Our target is a bacterial protein containing a DUF2442 domain, and the sequence we use may cover only one domain of it.

Here is the target: MVYFVVRTEITNISNHGVWLLSNDRELFLSYDDFPWFRDAPVGKILKVEEPTPDHFYWPDLDVDIGIETIEHPERFPLKFK

And here is our starting design, a helical minibinder of 77 residues: SADANVARMSKEAILDMLDHLIGVFRDGGDPEGEALARSLLASVRASPEVTPEQRATFREILRLFVALIRELRARAQ

The two are predicted to dock like this:
Amino acid sequence: MVYFVVRTEITNISNHGVWLLSNDRELFLSYDDFPWFRDAPVGKILKVEEPTPDHFYWPDLDVDIGIETIEHPERFPLKFK
Amino acid sequence: SADANVARMSKEAILDMLDHLIGVFRDGGDPEGEALARSLLASVRASPEVTPEQRATFREILRLFVALIRELRARAQ
């Protein structure tokens, strides 16, 4: 098995949400569940980091989302100041 | 898990991703992935609601996509 270049990256930005590849999983972040992506510039959406396993950060949007939030957004209400 | 993520996707989001993946499999030279994605697209389009079986097939297609991407990136080296 070739293991190494498993990067966190955005693979598709659609009319319905953002697709994120992480650690052999293709994850979907709908605009309904993650509304700050709906009107964000593509360049800011594409710049994503995974500072610790299963935790994702968009530095230009200041958005921090864990895998459990992506999989179960109903359990983690989005908070805006 | 990935099961929960797919379970929440709308019919339209699934259809949109399948249309994208058909092109990816075609361009990447994966005719079996392309055929499966085309078959599921037609099935979901004909269904009033997305069934659990269709969601399971969609998850399998996503795994094939990840495998293709890894293969293509390895070949680019």

The site on the target runs across strands that carry Trp19, Leu21 and Phe28 alongside the acidic Glu9 and Glu26. Loops add His16, Asp24 and Asp33, and a largely helical stretch from Ile70 to Glu74 also contributes. In each trial we make one or more swaps in the best design so far, which we call the parent sequence. All the structures and outcomes are computed, and none has been confirmed by experiment.

## Trial 1: Positions 43, 58 and 64

We begin with three binder swaps: Ser43 to Ala in helix 3, and Phe58 to Leu and Leu64 to Ile in helix 4. Only Phe58 has a steady partner, the target's Trp19. This binder is predicted to bind far more loosely than the parent sequence.

None of the new residues makes steady contact. Leucine may be too small to reach Trp19, though the other swaps could also matter by disturbing the binder's fold.

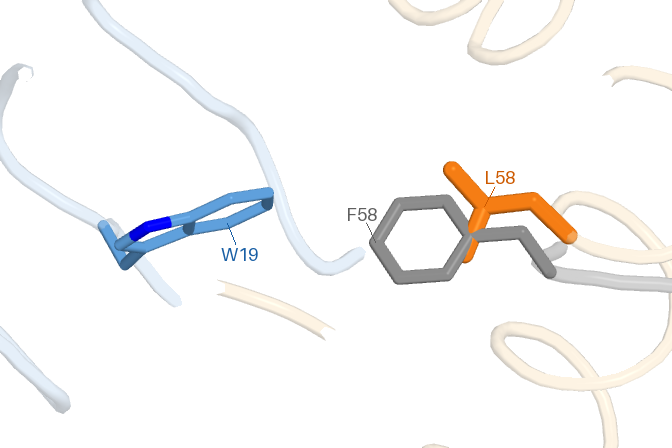
Phe58 to Leu beside the target's Trp19, with the old side chain in gray, the new one in orange and the target in blue. In every panel, a dashed line is a polar contact in that particular model; the description keeps to bonds found in a majority of the models.

## Trial 2: Three arginines

Next come Arg8 to Lys in helix 1, and Arg70 to Pro and Arg73 to Leu in helix 4. Arg8 forms salt bridges with the target's Asp33 and Glu74 and rests on its Pro73, while Arg70 pairs with target Asp24 and Arg73 with target Glu9. The sequence containing these swaps is expected to bind much more loosely.

It has no reliable predicted placement, so we cannot read its contacts. Proline tends to break helices, which makes it one suspect among the three.

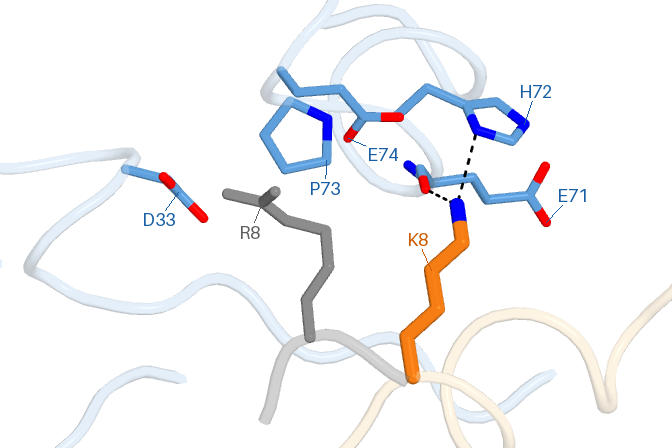
Arg8 to Lys, with the target's Asp33, Pro73 and Glu74.

## Trial 3: Positions 1, 2 and 62

Here we evaluate Ser1 to Thr, Ala2 to Ile and Leu62 to Met. The first two residues make backbone hydrogen bonds to the target's Glu71, and Leu62, in helix 4, lies against target Trp19 and Glu26. The result is modelled as a far looser binder than the parent sequence.

Its position on the target is uncertain, so the contacts cannot tell us which swap is responsible.

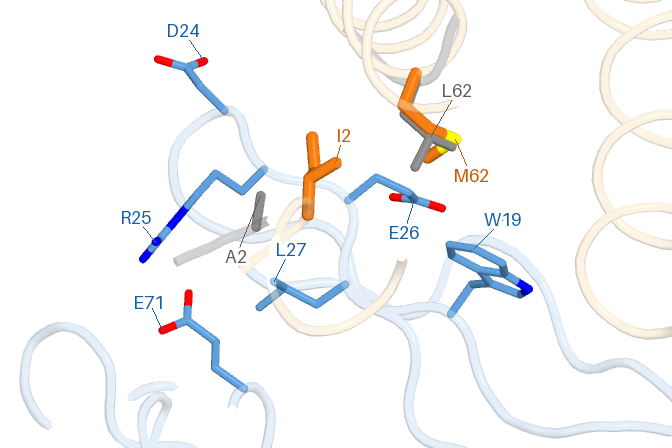
Leu62 to Met and Ala2 to Ile, laid onto the parent's pose, with the target's Trp19, Glu26 and Glu71.

## Trial 4: Positions 5, 12 and 17

Now take Asn5 to Arg in helix 1, with Glu12 to Asp and Met17 to Ile in helix 2. Asn5 hydrogen-bonds to the target's backbone at Phe28 and Ile70 and leans on Phe28. Glu12 grazes target His16, and Met17 sits against target Trp19 and Glu26. With these swaps, the binder is predicted to hold the target far less firmly.

No dependable arrangement emerges. A long arginine may fit poorly where asparagine meets the backbone, but this trial does not isolate it.

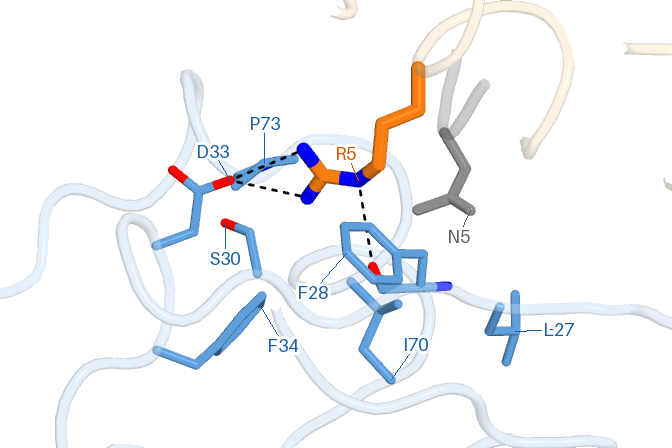
Asn5 to Arg, with the target's Leu27, Phe28 and Ile70.

## Trial 5: Position 65

This time we have a single swap, Phe65 to Arg, in helix 4. The original ring rests on the target's Thr11 and Glu26. When arginine is introduced into the parent sequence, predicted binding is weakened.

Arg65 lies against Glu26 and forms a salt bridge with it, but the Thr11 contact goes, and the binder's Met17 loses touch with Glu26. The new charge pair apparently fails to repay the lost packing.

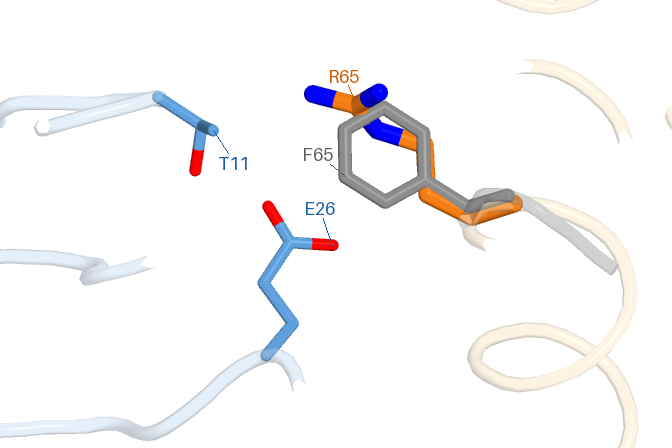
Phe65 to Arg, with the target's Thr11 and Glu26.

## Trial 6: Positions 2, 65 and 73

Consider Ala2 to Gly, Phe65 to Ile and Arg73 to Lys. On the target, Ala2 engages Glu71, Phe65 meets Thr11 and Glu26, and Arg73 pairs with Glu9. This binder is computed to bind far more loosely.

We get no trustworthy pose to explain why, and the effects of the swaps cannot be separated here.

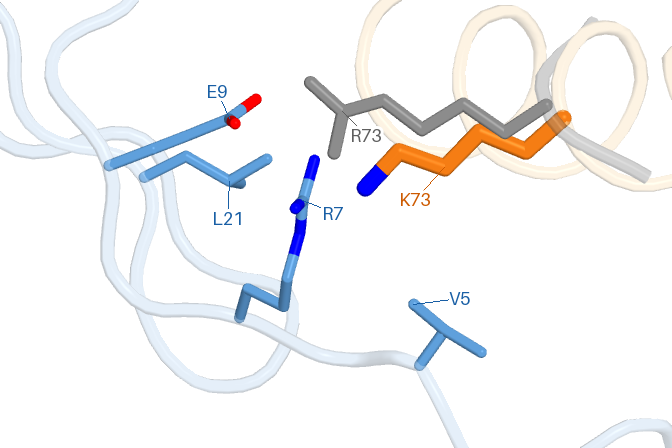
Arg73 to Lys, laid onto the parent's pose, with the target's Arg7, Glu9 and Leu21.

## Trial 7: Positions 2, 5 and 12

The swaps are Ala2 to Leu, Asn5 to Ser and Glu12 to Ala. Recall their target partners: Glu71 for Ala2, Phe28 and Ile70 for Asn5, and, faintly, His16 for Glu12. The sequence containing them is predicted to bind much more loosely.

Leu2 has no steady contact, and Ala12 still brushes His16. Ser5 keeps the hydrogen bond to the Phe28 backbone but loses the one to Ile70. Elsewhere, binder Arg8 parts from target Glu74 and binder Met17 from target Glu26, although binder Arg73 gains packing against target Glu9. Serine may be too short to bridge the two backbone segments, but it need not be the only cause.

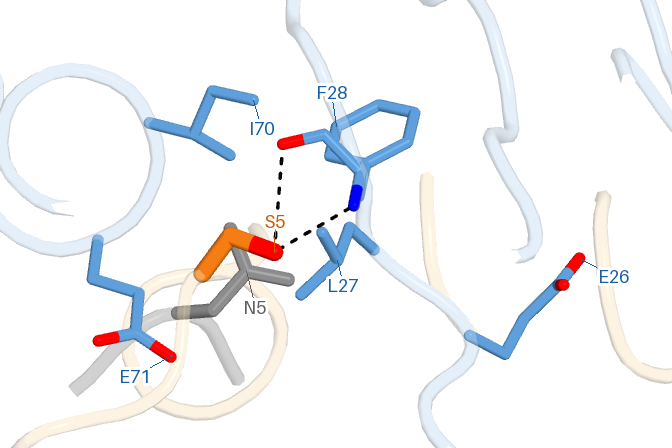
Asn5 to Ser, with the target's Phe28, Ile70 and Glu71.

## Trial 8: Position 73

Now we reverse a charge with Arg73 to Glu, at the residue that forms a salt bridge with the target's Glu9. The result is modelled as about as tight a binder as the parent sequence, and we do not carry it forward.

Glu73 sits near the like charge of Glu9, but it pairs with the target's Arg7, and binder Ile69 settles against target Leu21. These gains plausibly offset the loss.

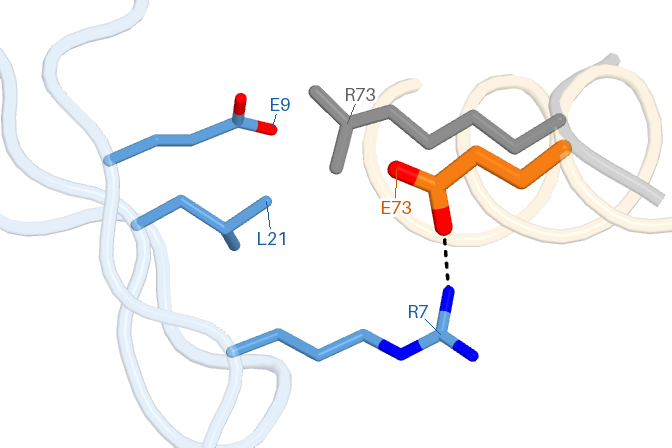
Arg73 to Glu, with the target's Arg7, Glu9 and Leu21.

## Trial 9: Position 13

Our next swap is Ala13 to Gly, in helix 2, where alanine nestles against the target's His16 and Phe28. With glycine, the binder is expected to hold the target less firmly.

Gly13 only skims His16 and no longer meets Phe28. The methyl group probably fills useful space, and glycine may also make the helix less stable.

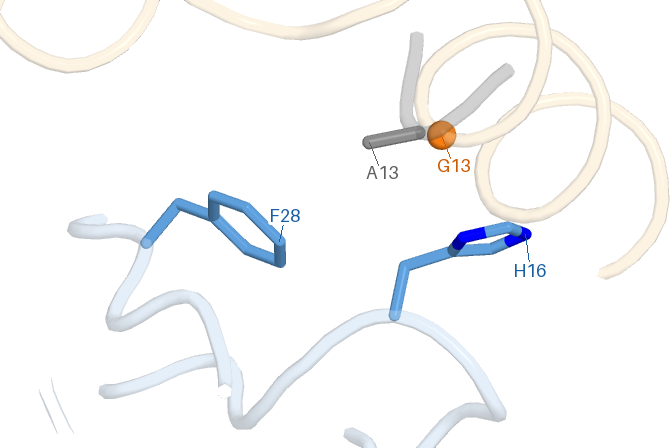
Ala13 to Gly, with the target's His16 and Phe28.

## Trial 10: Position 62

We turn to Leu62 to Phe, at the leucine lying against the target's Trp19 and Glu26. When this swap enters the parent sequence, predicted binding is greatly weakened.

The binder can no longer be placed with confidence. We can only infer that a rigid, bulkier ring fits badly in the space leucine occupies.

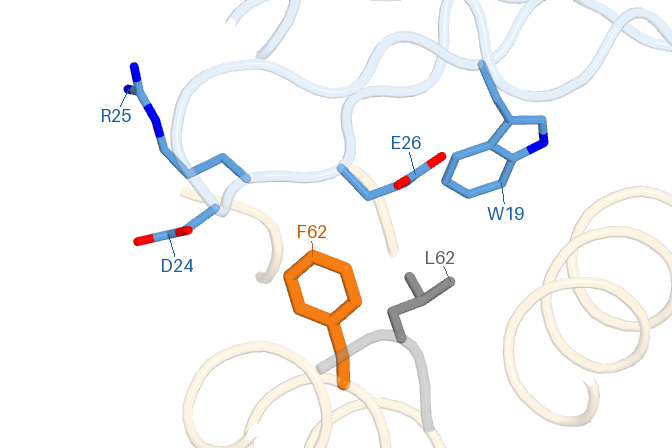
Leu62 to Phe, with the target's Trp19, Asp24 and Glu26.

## Trial 11: Position 2

Here is Ala2 to Gly on its own, at a residue with a backbone hydrogen bond to the target's Glu71. This binder is predicted to bind much like the parent sequence, which we retain.

Gly2 makes only glancing contact with Glu71, so that hydrogen bond seems dispensable. This also suggests that the loss in trial 6 involves its other swaps.

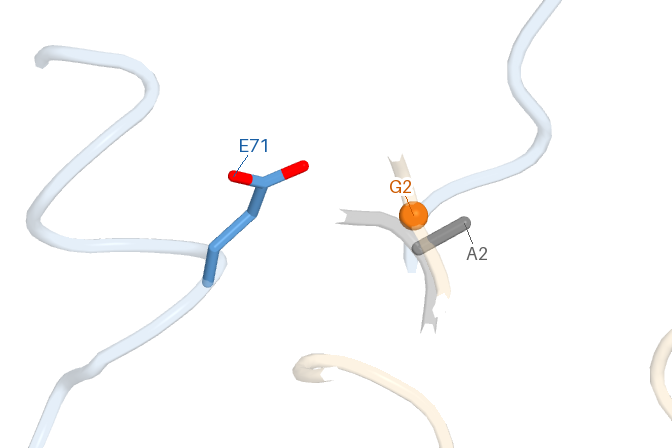
Ala2 to Gly, with the target's Glu71.

## Trial 12: Position 17

Next is Met17 to Lys, where methionine rests on the target's Trp19 and Glu26. The sequence containing lysine is predicted to bind more tightly, and it becomes the parent sequence.

Lys17 keeps both contacts and adds a salt bridge with Glu26. Lysine likely suits this spot because its hydrocarbon stem can lie on the tryptophan while its charged tip meets the acid.

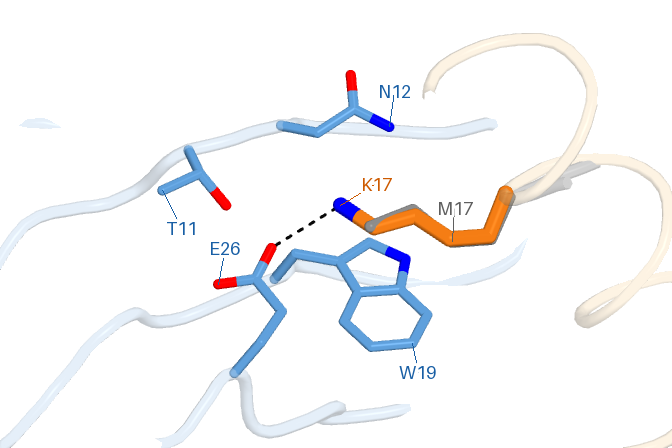
Met17 to Lys, with the target's Trp19 and Glu26.

## Trial 13: Position 19

We now evaluate Asp19 to Glu, at a helix 2 residue with no lasting target contact. The result is computed to be about as tight a binder as the parent sequence, and the swap is set aside.

The new glutamate finds no steady partner either. With the charge preserved, the interface probably sees little difference.

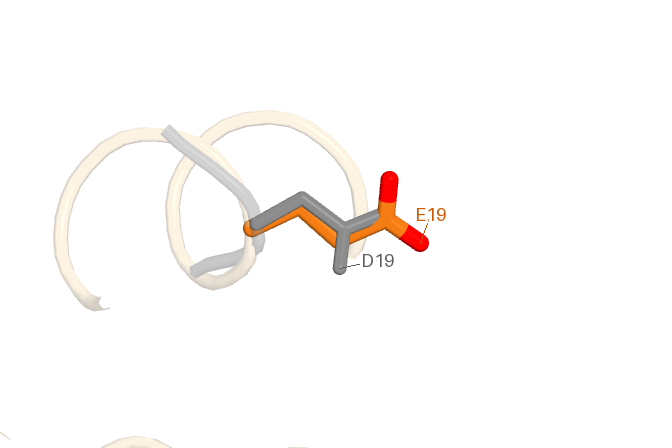
Asp19 to Glu on the binder, with no target residue near enough to draw.

## Trial 14: Position 70

Take Arg70 to Trp, which replaces the salt-bridge partner of the target's Asp24. With tryptophan, the binder is predicted to hold the target less firmly.

Trp70 leans on target Val5 instead, while binder Lys17 and Leu62 both lose their packing against target Glu26. A hydrophobic contact seems a poor trade for the charge pair here.

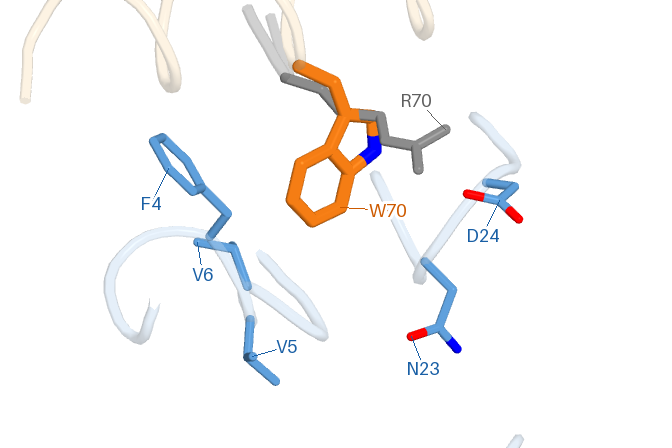
Arg70 to Trp, with the target's Val5 and Asp24.

## Trial 15: Positions 12, 58 and 66

This trial combines Glu12 to His, Phe58 to Lys and Val66 to Ala. Glu12 brushes target His16, Phe58 rests on target Trp19, and Val66, in helix 4, sits against target Leu21 and Asp24. When all three are introduced, modelled binding is greatly weakened.

There is no reliable pose to inspect. Removing hydrophobic bulk from helix 4 is a plausible cause, though we cannot assign it to one swap.

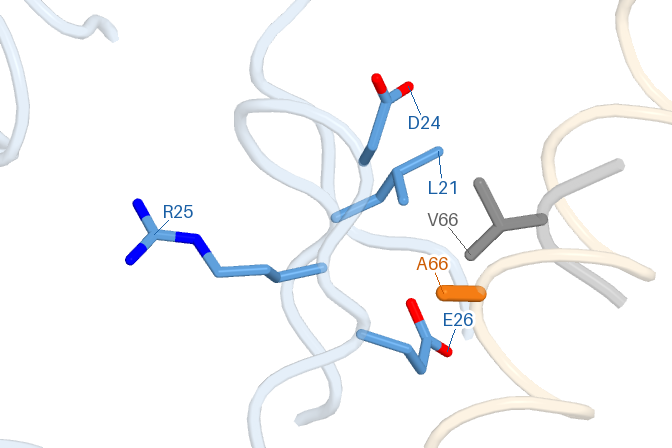
Val66 to Ala, laid onto the parent's pose, with the target's Leu21 and Asp24.

## Trial 16: Positions 10, 51 and 65

Now we have Ser10 to Thr, Thr51 to Ser and Phe65 to His. The first two sit in loops without steady target contact, and Phe65 lies on the target's Thr11 and Glu26. This binder is predicted to bind more tightly, so all three swaps join the parent sequence.

His65 hydrogen-bonds to Glu26, and the loop residues still have no steady partners. Binder Asn5 gains packing against target Leu27, as does binder Ile69 against target Leu21, while binder Lys17 and Leu62 lose theirs against Glu26. Histidine may offer the acid a polar partner in a compact ring, unlike the arginine of trial 5, but no variant tests it alone.

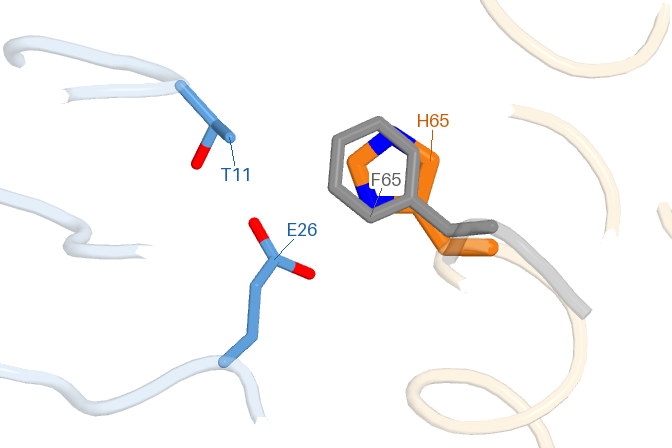
Phe65 to His, with the target's Thr11 and Glu26.

## Trial 17: Position 8

Consider Arg8 to Met. This arginine pairs with the target's Asp33 and Glu74 and lies against its Pro73. The sequence containing methionine is expected to bind more loosely.

Met8 keeps none of those contacts, which suggests that this acidic patch needs a positive tip to hold the side chain in place.

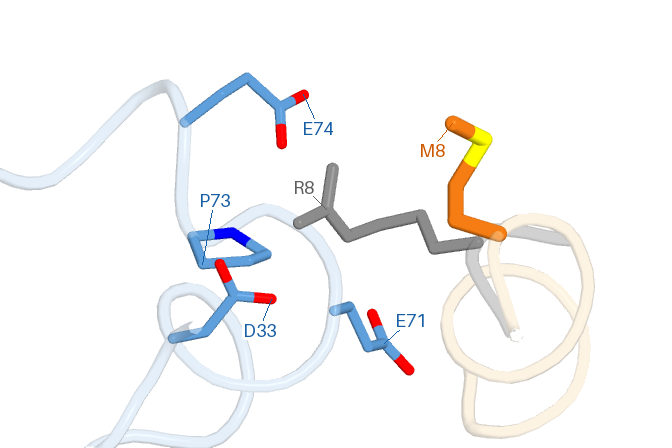
Arg8 to Met, with the target's Asp33, Pro73 and Glu74.

## Trial 18: Position 9

Here we evaluate Met9 to Phe, at a loop residue tucked against the target's Trp19 and Phe28. The result is predicted to be a far looser binder than the parent sequence.

Phe9 still touches both rings. Target His16 gains packing from binder Glu12 but loses it from Ala13, and binder Arg70 loses packing against target Asp24. The larger ring may nudge the binder out of position, though these modest shifts do not fully explain so large a loss.

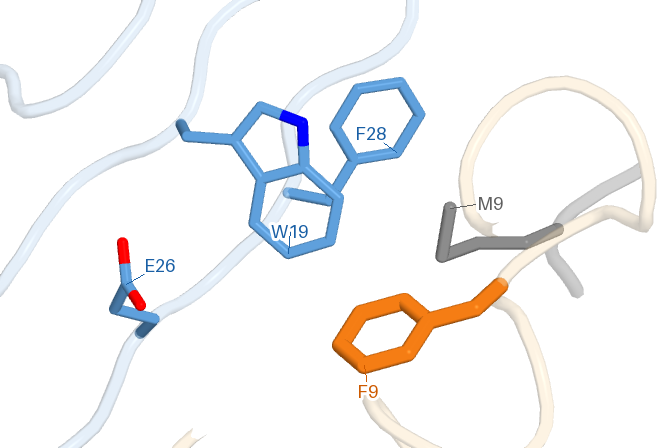
Met9 to Phe, with the target's Trp19, Glu26 and Phe28.

## What this target wants

The best design comes from trial 16 and carries Ser10 to Thr, Met17 to Lys, Thr51 to Ser and Phe65 to His. It is predicted to bind far more tightly than the starting design, and its interface is modelled with confidence.

Here is its sequence: SADANVARMTKEAILDKLDHLIGVFRDGGDPEGEALARSLLASVRASPEVSPEQRATFREILRLHVALIRELRARAQ

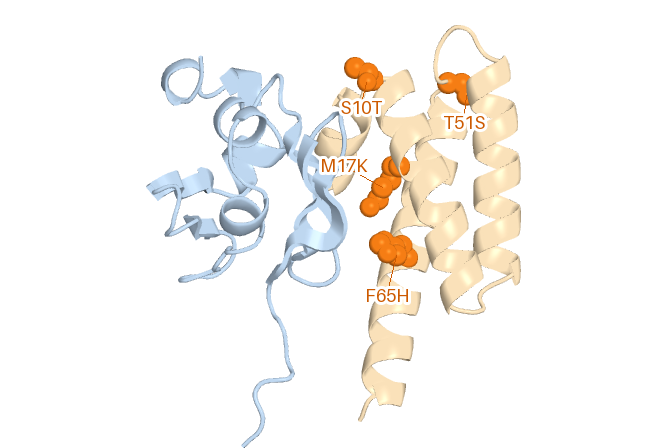
The whole final complex, with the target in pale blue, the binder in pale orange and the side chains that differ from the start as orange spheres.

The predictions favor a closely fitted cover over the target's Trp19 and Phe28, built from binder Met9, Ala13, Phe58 and Leu62, with Val66 and Ile69 against target Leu21. Size appears to matter in both directions: phenylalanine at binder position 9 or 62 is strongly disfavored, and glycine at 13 is disfavored too.

Around that cover, they favor partners for the target's acids: binder Arg8 for Asp33 and Glu74, binder Arg70 for Asp24, and binder Lys17 for Glu26, the only gain traced to a single swap. Histidine at binder position 65 and the backbone-bridging Asn5 also look suitable, although that evidence comes from combined swaps. Binder positions 2, 19 and 73 tolerate the single swaps tried.

So the predictions argue against trading Arg8 or Arg70 for a hydrophobic side chain, and against assuming that every new salt bridge helps, as arginine at 65 reminds us. They favor adding charge where the side chain can also preserve the packing beneath it.